Side-chain replacements in a nanobody against a VapC9 PIN-like domain

The site on this Thermoprotei VapC9 PIN-like domain-containing protein poses a mixed chemical problem. Its helices set aliphatic side chains among small polar residues and charges of both signs, so a binder must cover nonpolar surface without leaving buried polar groups unpaired.

Target sequence: MEVSWLGVYQGLDSGLRKCKVLLDSSVLLQVYDGVDVISLINDELGNCEYYVLDCILTELSGIAGRSYGFRGRAATLALEYIRRYNVGVISISSHPKCSGDESIINFFISREDLRKEFIVATNDDELKKELLRLGIKVVTWWASKFKYVLLYP

Starting nanobody: AVQLQASGGGFVQPGGSLRLSCAASGFTSRPVAMGWFRQAPGKEREFVSAIYLSVGLPYYADSVKGRFTISRDNSKNTVYLQMNSLRAEDTATYYCAAVTVPPDDFTDPEYYWGQGTQVTVSS

Computed backbone of the complex, before any changes:
């Protein structure tokens, strides 16, 4: 059994990292529409690690607990999807200001070192514009093609 | 009046266990999440663990993953933190916290804090 290729392989592997995707609420709410978010993003990007900010969980939990009908059911399914697929949770500061779509922007303002580490999944047009301006890759839903597409800054 | 009553702190040797409890009362609507922060002397308060109450979704700081377990009992409006394999660096005042969201503004959570309970891990 030969091991010499493992040494060369490890050198190549040190330059390759598994992609990390930060999901926002607009993408997670698509679960209710029958979109298998993680599977379809993997189809575009390859197998990635998936994360949410804790503020996104706070937002979804508020919608689920206080909205009747379609919106509340969609938020509940999103939370169950996060739990089922063991999506990682990133805690932002001990006193986070959670302000809707701004939580992701504030995270990357405070953590410039992570802007190249993450791809953000969002369908929010204003958030996409701001993320691209910050040099952050975005993956977004292309409904007519039933797929996610990667946007570059 | 809103109250978060924390209990279960104490003195233990390294490798020991403690279980913290936090009971919530006086809220007009149930918090969306409850959890724990801690503060050691001379350090900033840091996040330990939280649980989102509607679906029982827990999450943890990296420093406590695998050693601490958060759980809930919605019938008692109480959350628990089981702390195992305790280390000297876990020594801190532990604060229970709760998060509510306004009915029409999910982007501005309100935070409530309980009195601290002391956890001391020493030989």
């Amino acid at each position: 059994m030969e091991v010499s290729w493992l040494g060369v392989y490890q050198g190549l592997d040190s330059g390759l990292r598994k992609c990390k995707v930060l999901l926002d609420s607009s993408v997670l709410l698509q679960v209710y529409d029958g979109v298998d978010v993680i599977s379809l993003i993997n189809d575009e990007l390859g197998n990635c690690e998936y994360y949410v900010l804790d503020c996104i969980l706070t937002e979804l939990s508020g919608i689920a607990g206080r909205s009747y009908g379609f919106r509340g059911r969609a938020a509940t399914l999103a939370l169950e999807y996060i739990r089922r697929y063991n999506v990682g949770v990133i805690s932002i500061s001990s006193h986070p200001k959670c302000s809707g779509d701004e939580s992701i922007i504030n995270f990357f303002i405070s953590r410039e070192d992570l802007r190249k580490e993450f791809i953000v999944a969002t369908n929010d047009d204003e958030l996409k514009k701001e993320l691209l301006r910050l040099g952050i890759k975005v993956v977004t839903w292309w409904a007519s093609k039933f797929k996610y597409v990667l946007l570059y800054p | 009046a809103v109250q978060l009553q924390a209990s279960g702190g104490g003195f233990v040797q390294p490798g020991g266990s403690l279980r913290l409890s936090c009971a919530a009362s006086g809220f007009t609507s149930r918090p969306v999440a409850m959890g724990w922060f801690r503060q050691a002397p001379g350090k900033e308060r840091e996040f330990v663990s939280a649980i989102y109450l509607s679906v029982g979704l827990p999450y943890y700081a990296d420093s406590v993953k695998g050693r601490f377990t958060i759980s809930r009992d919605n019938s008692k409006n109480t959350v628990y933190l089981q702390m195992n394999s305790l280390r000297a660096e876990d020594t801190a005042t532990y604060y229970c916290a709760a998060v509510t969201v306004p009915p029409d503004d999910f982007t501005d959570p309100e935070y409530y804090w309980g009195q601290g309970t002391q956890v001391t891990v020493s030989s």

Numbering is sequential along each chain and follows no antibody scheme. All structures and effects on binding described here come from computation, not experiment.

Initially, the binder's CDR2 lies against target D54, L57, T58, S61, L79 and R83, while CDR3 reaches target G62, R66 and the loop around C98. Each round modifies the template, meaning the best design so far.

Round 1. If the binder takes S to D at position 54, L to I at 57, Y to D at 59 and F to L at 106, its complex is predicted to form less readily. No reliable pose emerges. In the template, binder Y59 hydrogen-bonds to target D54, which an aspartate might repel, and binder F106 covers target G62, I63 and R66.

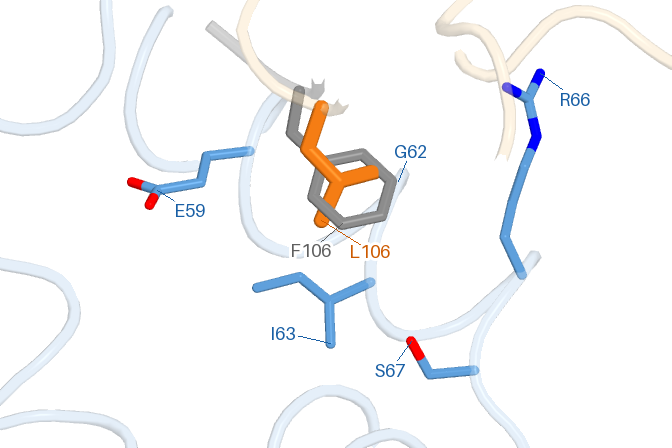
F to L at position 106, overlaid on the earlier pose near target G62, I63 and R66, with the old side chain gray, the new orange and target residues blue. These views use one predicted model apiece and draw its polar contacts as dashes; the description keeps to bonds found in a majority of the models.

Round 2. Swap in V to Q at position 32, Y to L at 52, V to F at 55 and L to M at 57, and predicted binding ends up weaker. The variant cannot be placed with confidence. Leucine lacks the hydroxyl with which binder Y52 can bond to target T58 and the D54 backbone, one plausible cost.

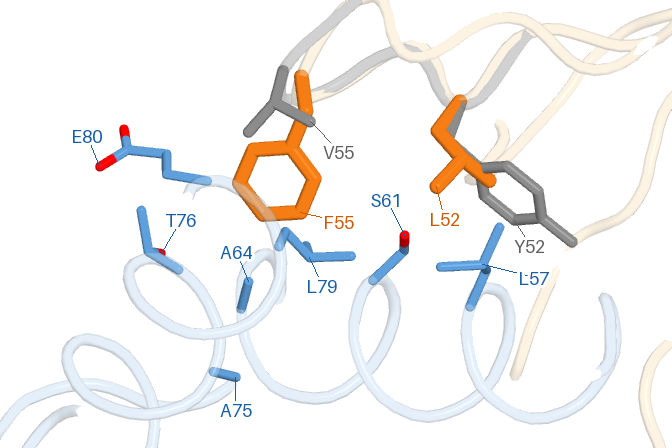
Y to L at position 52 and V to F at 55, overlaid on the earlier pose near target L57, S61 and L79.

Round 3. Following Y to I at position 52, S to H at 54, G to A at 56 and P to W at 103, modelled binding is reduced. Binder Y52 is again removed, while the other replacements enlarge residues that only graze the target. Crowding is possible, but the pose is too uncertain to tell.

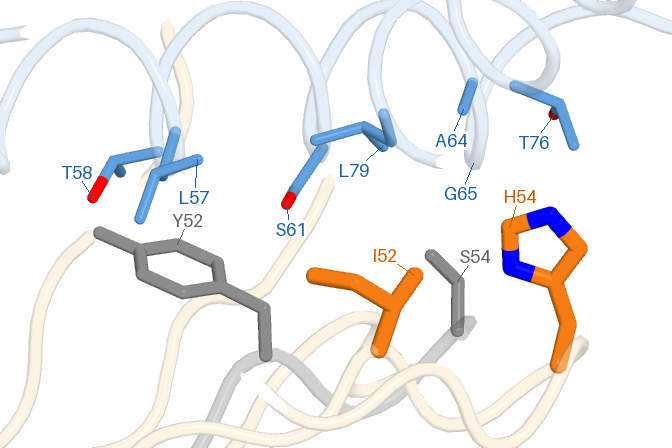
Y to I at position 52 and S to H at 54, with target L57, T58, S61 and A64.

Round 4. Here we model S to W at position 29 and S to I at 54, which appear to enhance predicted binding greatly. Binder W29, like the serine, only brushes target R66. Binder I54 rests against target S61 and A64, where serine made little contact, suggesting better nonpolar coverage of the helix. However, neither replacement is tested alone, and the pose moves: binder F37 and F47 meet target W5 and L6 respectively, and binder Y52 trades its hydrogen-bond partners for target W5. This becomes the template.

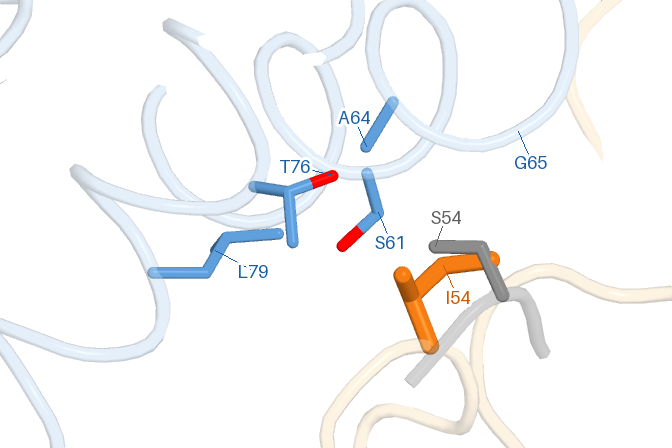
S to I at position 54, with target S61, A64 and L79.

Round 5. For computed binding, V to Y at position 55 with P to M at 109 is very harmful. In the template, binder V55 fits against target L79 and E80, its backbone bonded to R83, and binder P109 meets target C98. Tyrosine may be too bulky, or losing proline may loosen CDR3; no dependable pose settles the matter.

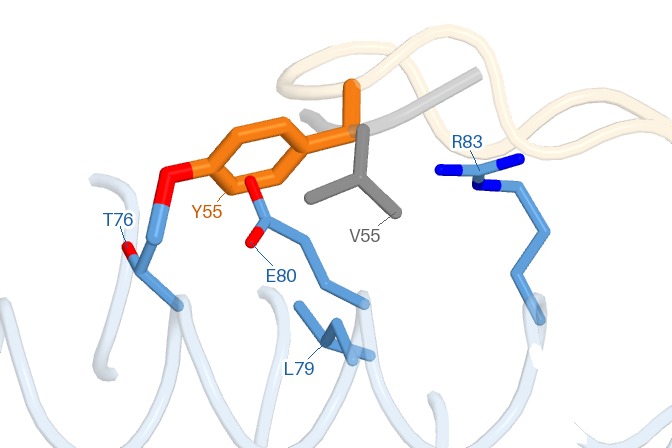
V to Y at position 55, with target L79, E80 and R83.

Round 6. The predicted effect of R to D at position 30, P to A at 58, F to H at 106 and T to S at 107 is improved target engagement. Binder positions 30 and 58 make no steady contact before or after. Position 106 releases target E59, G62, I63 and R66, and position 107 releases target C98 and S99. The binder shifts off target W5 and L6, returning its Y52 to target T58 and the D54 backbone, and its F47 to target S91. That recovery may outweigh the losses. All four replacements enter the template.

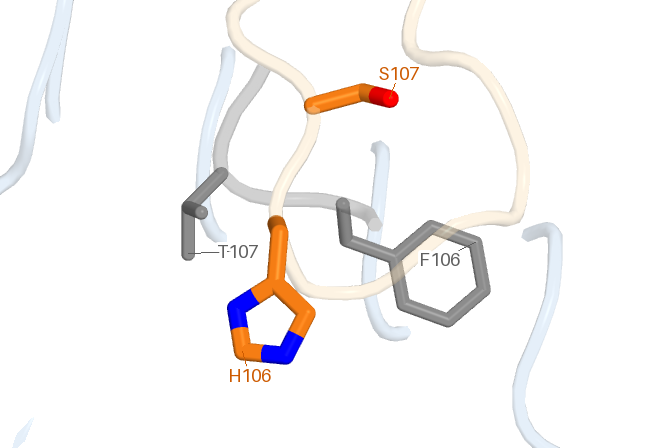
F to H at position 106 and T to S at 107, with the old binder overlaid on the new pose and no target residue near enough to draw.

Round 7. With Y to D at position 52 and G to A at 56, the complex is expected to form far less readily. There is no trustworthy pose, but aspartate would replace a ring lying on target L57 and T58 with a negative charge near target D54, probably a poor exchange.

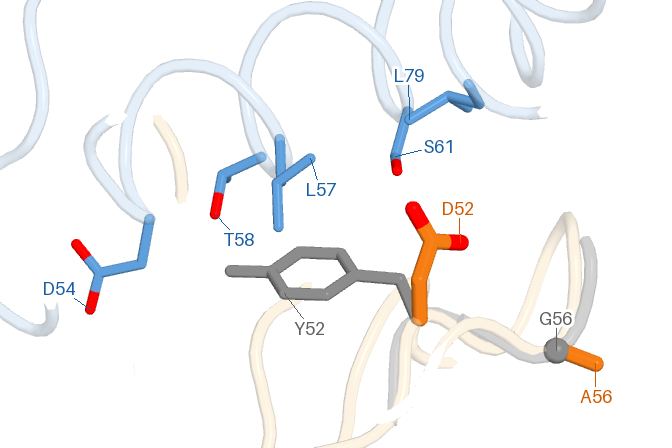
Y to D at position 52 and G to A at 56, overlaid on the earlier pose near target D54, L57 and T58.

Round 8. Introduce W to S at position 29, Y to W at 52, V to L at 99 and D to K at 108, and the nanobody is predicted to bind more weakly. Binder W52 still touches target L57 but loses the tyrosine's hydrogen bonds. Binder position 108 leaves target K97, perhaps through charge repulsion. The shifted pose brings binder L99 onto target W5, apparently without compensating.

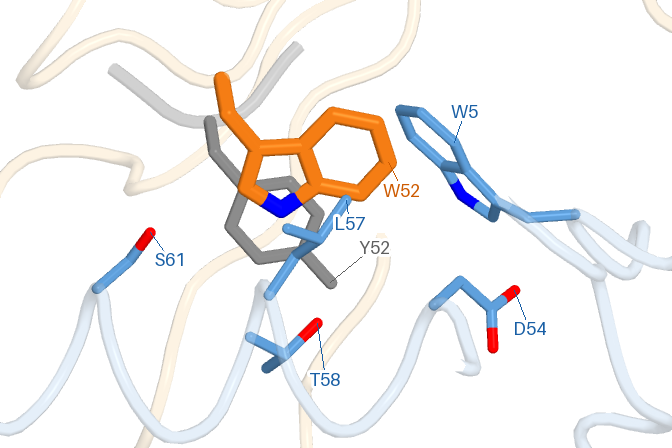
Y to W at position 52, with target W5, D54, L57 and T58.

Round 9. After Y to S at position 59 and Y to F at 111, computed binding is sharply reduced. Binder S59 scarcely reaches target V89, where the ring rested, and position 111 loses its faint contacts. Binder Y52's hydrogen bonds also disappear, as does the template's salt bridge from binder D105 to target R66, so Y59 may help seat the wider interface.

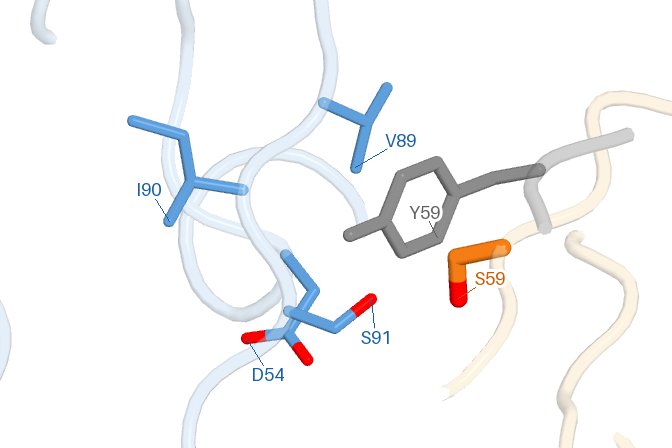
Y to S at position 59, with target D54, V89 and S91.

Round 10. This model carries L to Q at position 57, D to M at 108, P to Y at 109 and Y to E at 111, and predicted binding is severely impaired. No convincing pose results. Binder L57 had nestled among target L57, I82 and R83, where a polar amide probably fits poorly. The replaced binder D108 and P109 had contacted target K97 and T58, so the damage may be shared.

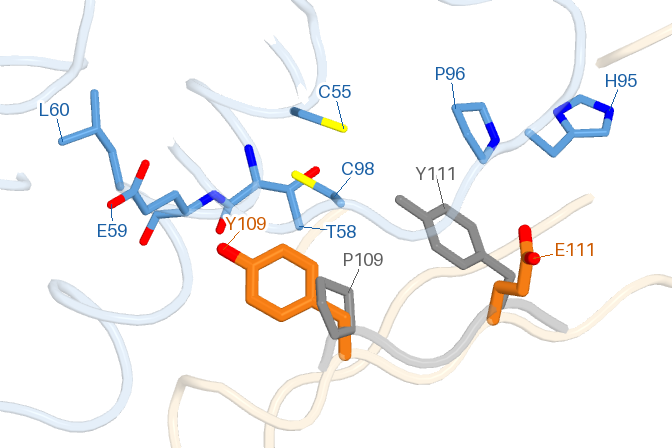
P to Y at position 109 and Y to E at 111, overlaid on the earlier pose near target T58, P96 and C98.

Round 11. Together, W to S at position 29, D to R at 30, P to S at 102 and H to Y at 106 are harmful to modelled binding. Binder S29 gains a hydrogen bond to target R66, while binder Y106 covers target G62, I63 and R66 and bonds to S67. Yet the pose moves: binder I54 leaves target S61, binder F47 leaves target S91, and binder D105 switches from target R66 to K97. Local gains seem to cost a better overall fit.

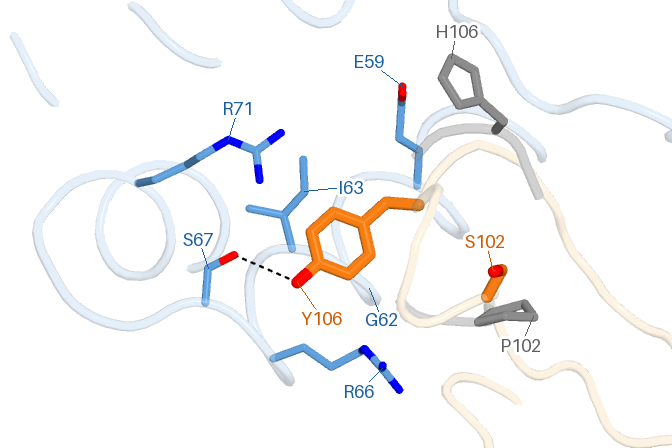
H to Y at position 106 and P to S at 102, with the old binder overlaid on the new pose near target I63, R66 and S67.

Round 12. The computed effect of V to A at position 32 and Y to F at 52 is greatly reduced engagement. Both trim contacting groups: the valine methyls against target S61, and the tyrosine hydroxyl near target D54 and T58. With the pose unresolved and the replacements paired, their costs cannot be separated.

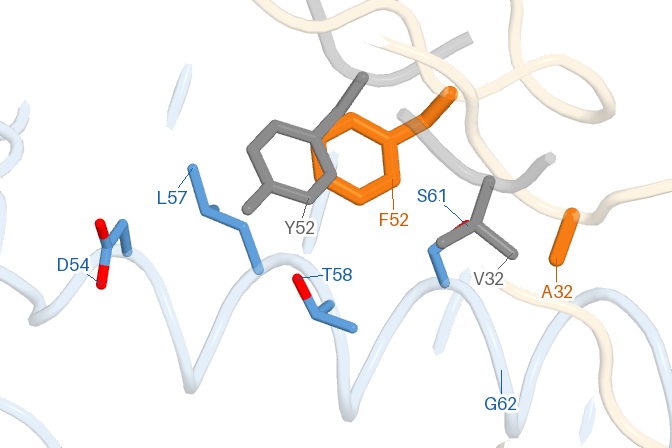
Y to F at position 52 and V to A at 32, with target D54, T58 and S61.

Round 13. If the template receives G to E at position 56, L to Q at 57, Y to M at 59 and D to V at 105, its complex is predicted to form much less readily. The geometry is uncertain, but valine cannot keep the salt bridge to target R66, and glutamine again makes a nonpolar contact residue polar.

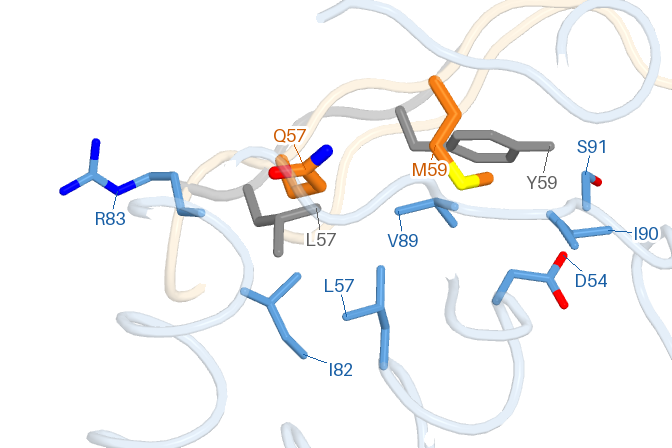
Y to M at position 59 and L to Q at 57, with target L57, I82, R83 and V89.

Round 14. Put in Y to T at position 59 and Y to N at 111, and expected binding is weaker. Binder T59 keeps contact with target V89, and binder N111 engages target P96 and K97, bonding to the latter's backbone. The accompanying shift sacrifices binder Y52's hydrogen bonds and binder D105's salt bridge, which may matter more.

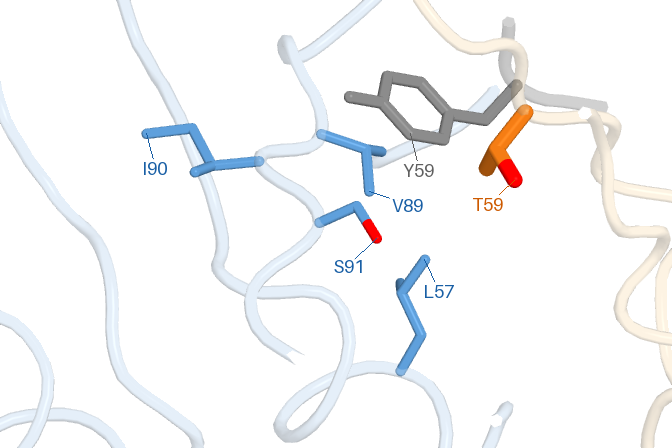
Y to T at position 59, with target L57, V89 and S91.

Round 15. Following Y to F at position 52 and D to N at 108, predicted binding is reduced. Binder F52 stays on target L57 and T58 without the hydrogen bonds, suggesting that the hydroxyl has value beyond the ring. However, binder position 108 also releases target K97, and binder D105 loses target R66.

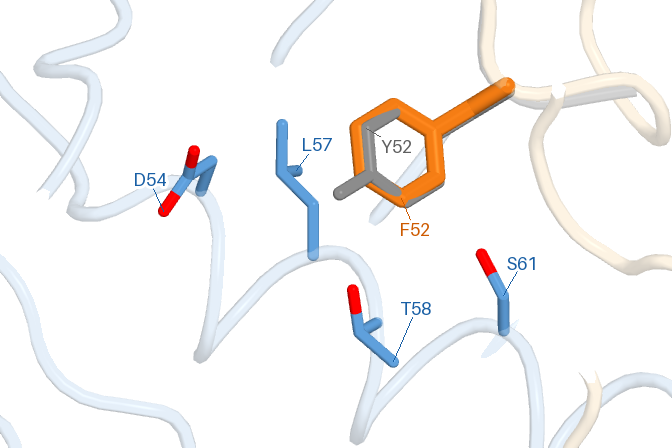
Y to F at position 52, with target D54, L57 and T58.

Round 16. Modelling W to F at position 29, A to P at 58, V to E at 99 and H to P at 106 indicates strongly impaired binding. Binder E99 hydrogen-bonds to target T58, which valine only skimmed, but partly burying a carboxylate may be costly. The pose also shifts, separating binder F47, L57 and D105 from target S91, I82 and R66, respectively.

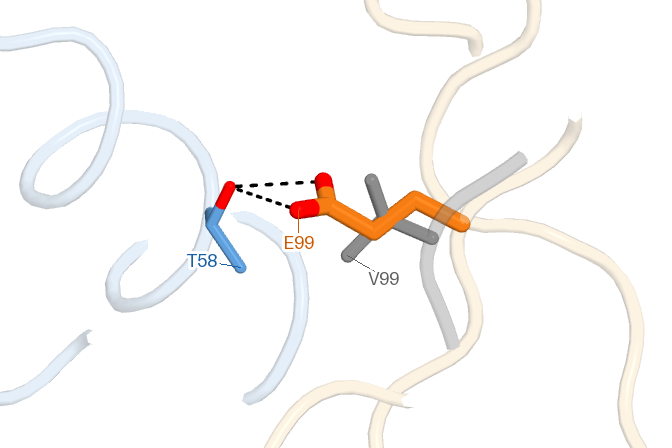
V to E at position 99, with target T58.

The best design is the template from round 6, predicted to bind far better than the start. It carries W29 and I54 from round 4, plus D30, A58, H106 and S107, and its modelled interface is confident.

Final nanobody: AVQLQASGGGFVQPGGSLRLSCAASGFTWDPVAMGWFRQAPGKEREFVSAIYLIVGLAYYADSVKGRFTISRDNSKNTVYLQMNSLRAEDTATYYCAAVTVPPDDHSDPEYYWGQGTQVTVSS

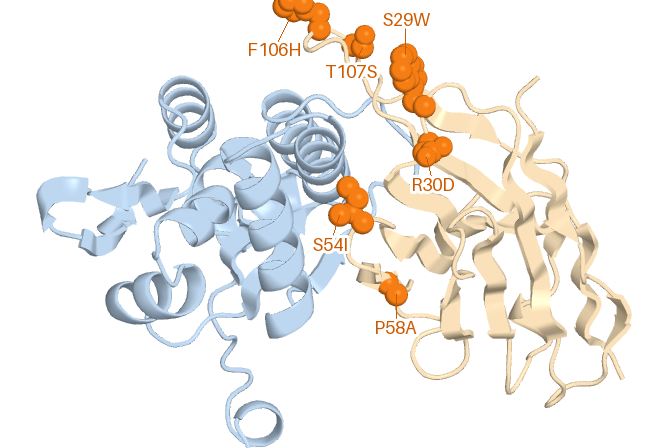
The whole final complex, with the target pale blue, the binder pale orange and side chains that differ from the start as orange spheres.

The predictions favor an interface carried largely by CDR2, although every replacement comes in company, so individual preferences remain inferences. Binder position 52 suits tyrosine, with a ring for target L57 and T58 and a hydroxyl for hydrogen bonding. Aliphatic side chains suit its neighbours: binder I54 on target S61 and A64, binder V55 on target L79 and E80, and binder L57 on target L57, I82 and R83. Binder position 59 favors a tyrosine over target V89.

Around that core, the preferred model sets binder V32, V101 and P109 along the target helix from T58 to G62, with framework F37 and F47 on target H95 and S91. Acidic binder D105 and D108 face target R66 and K97. The predictions argue against replacing binder Y52 or Y59, putting aromatic bulk at 55 or a polar side chain at 57, and removing those CDR3 acids. They also caution against adding CDR3 contacts at the expense of the CDR2 fit.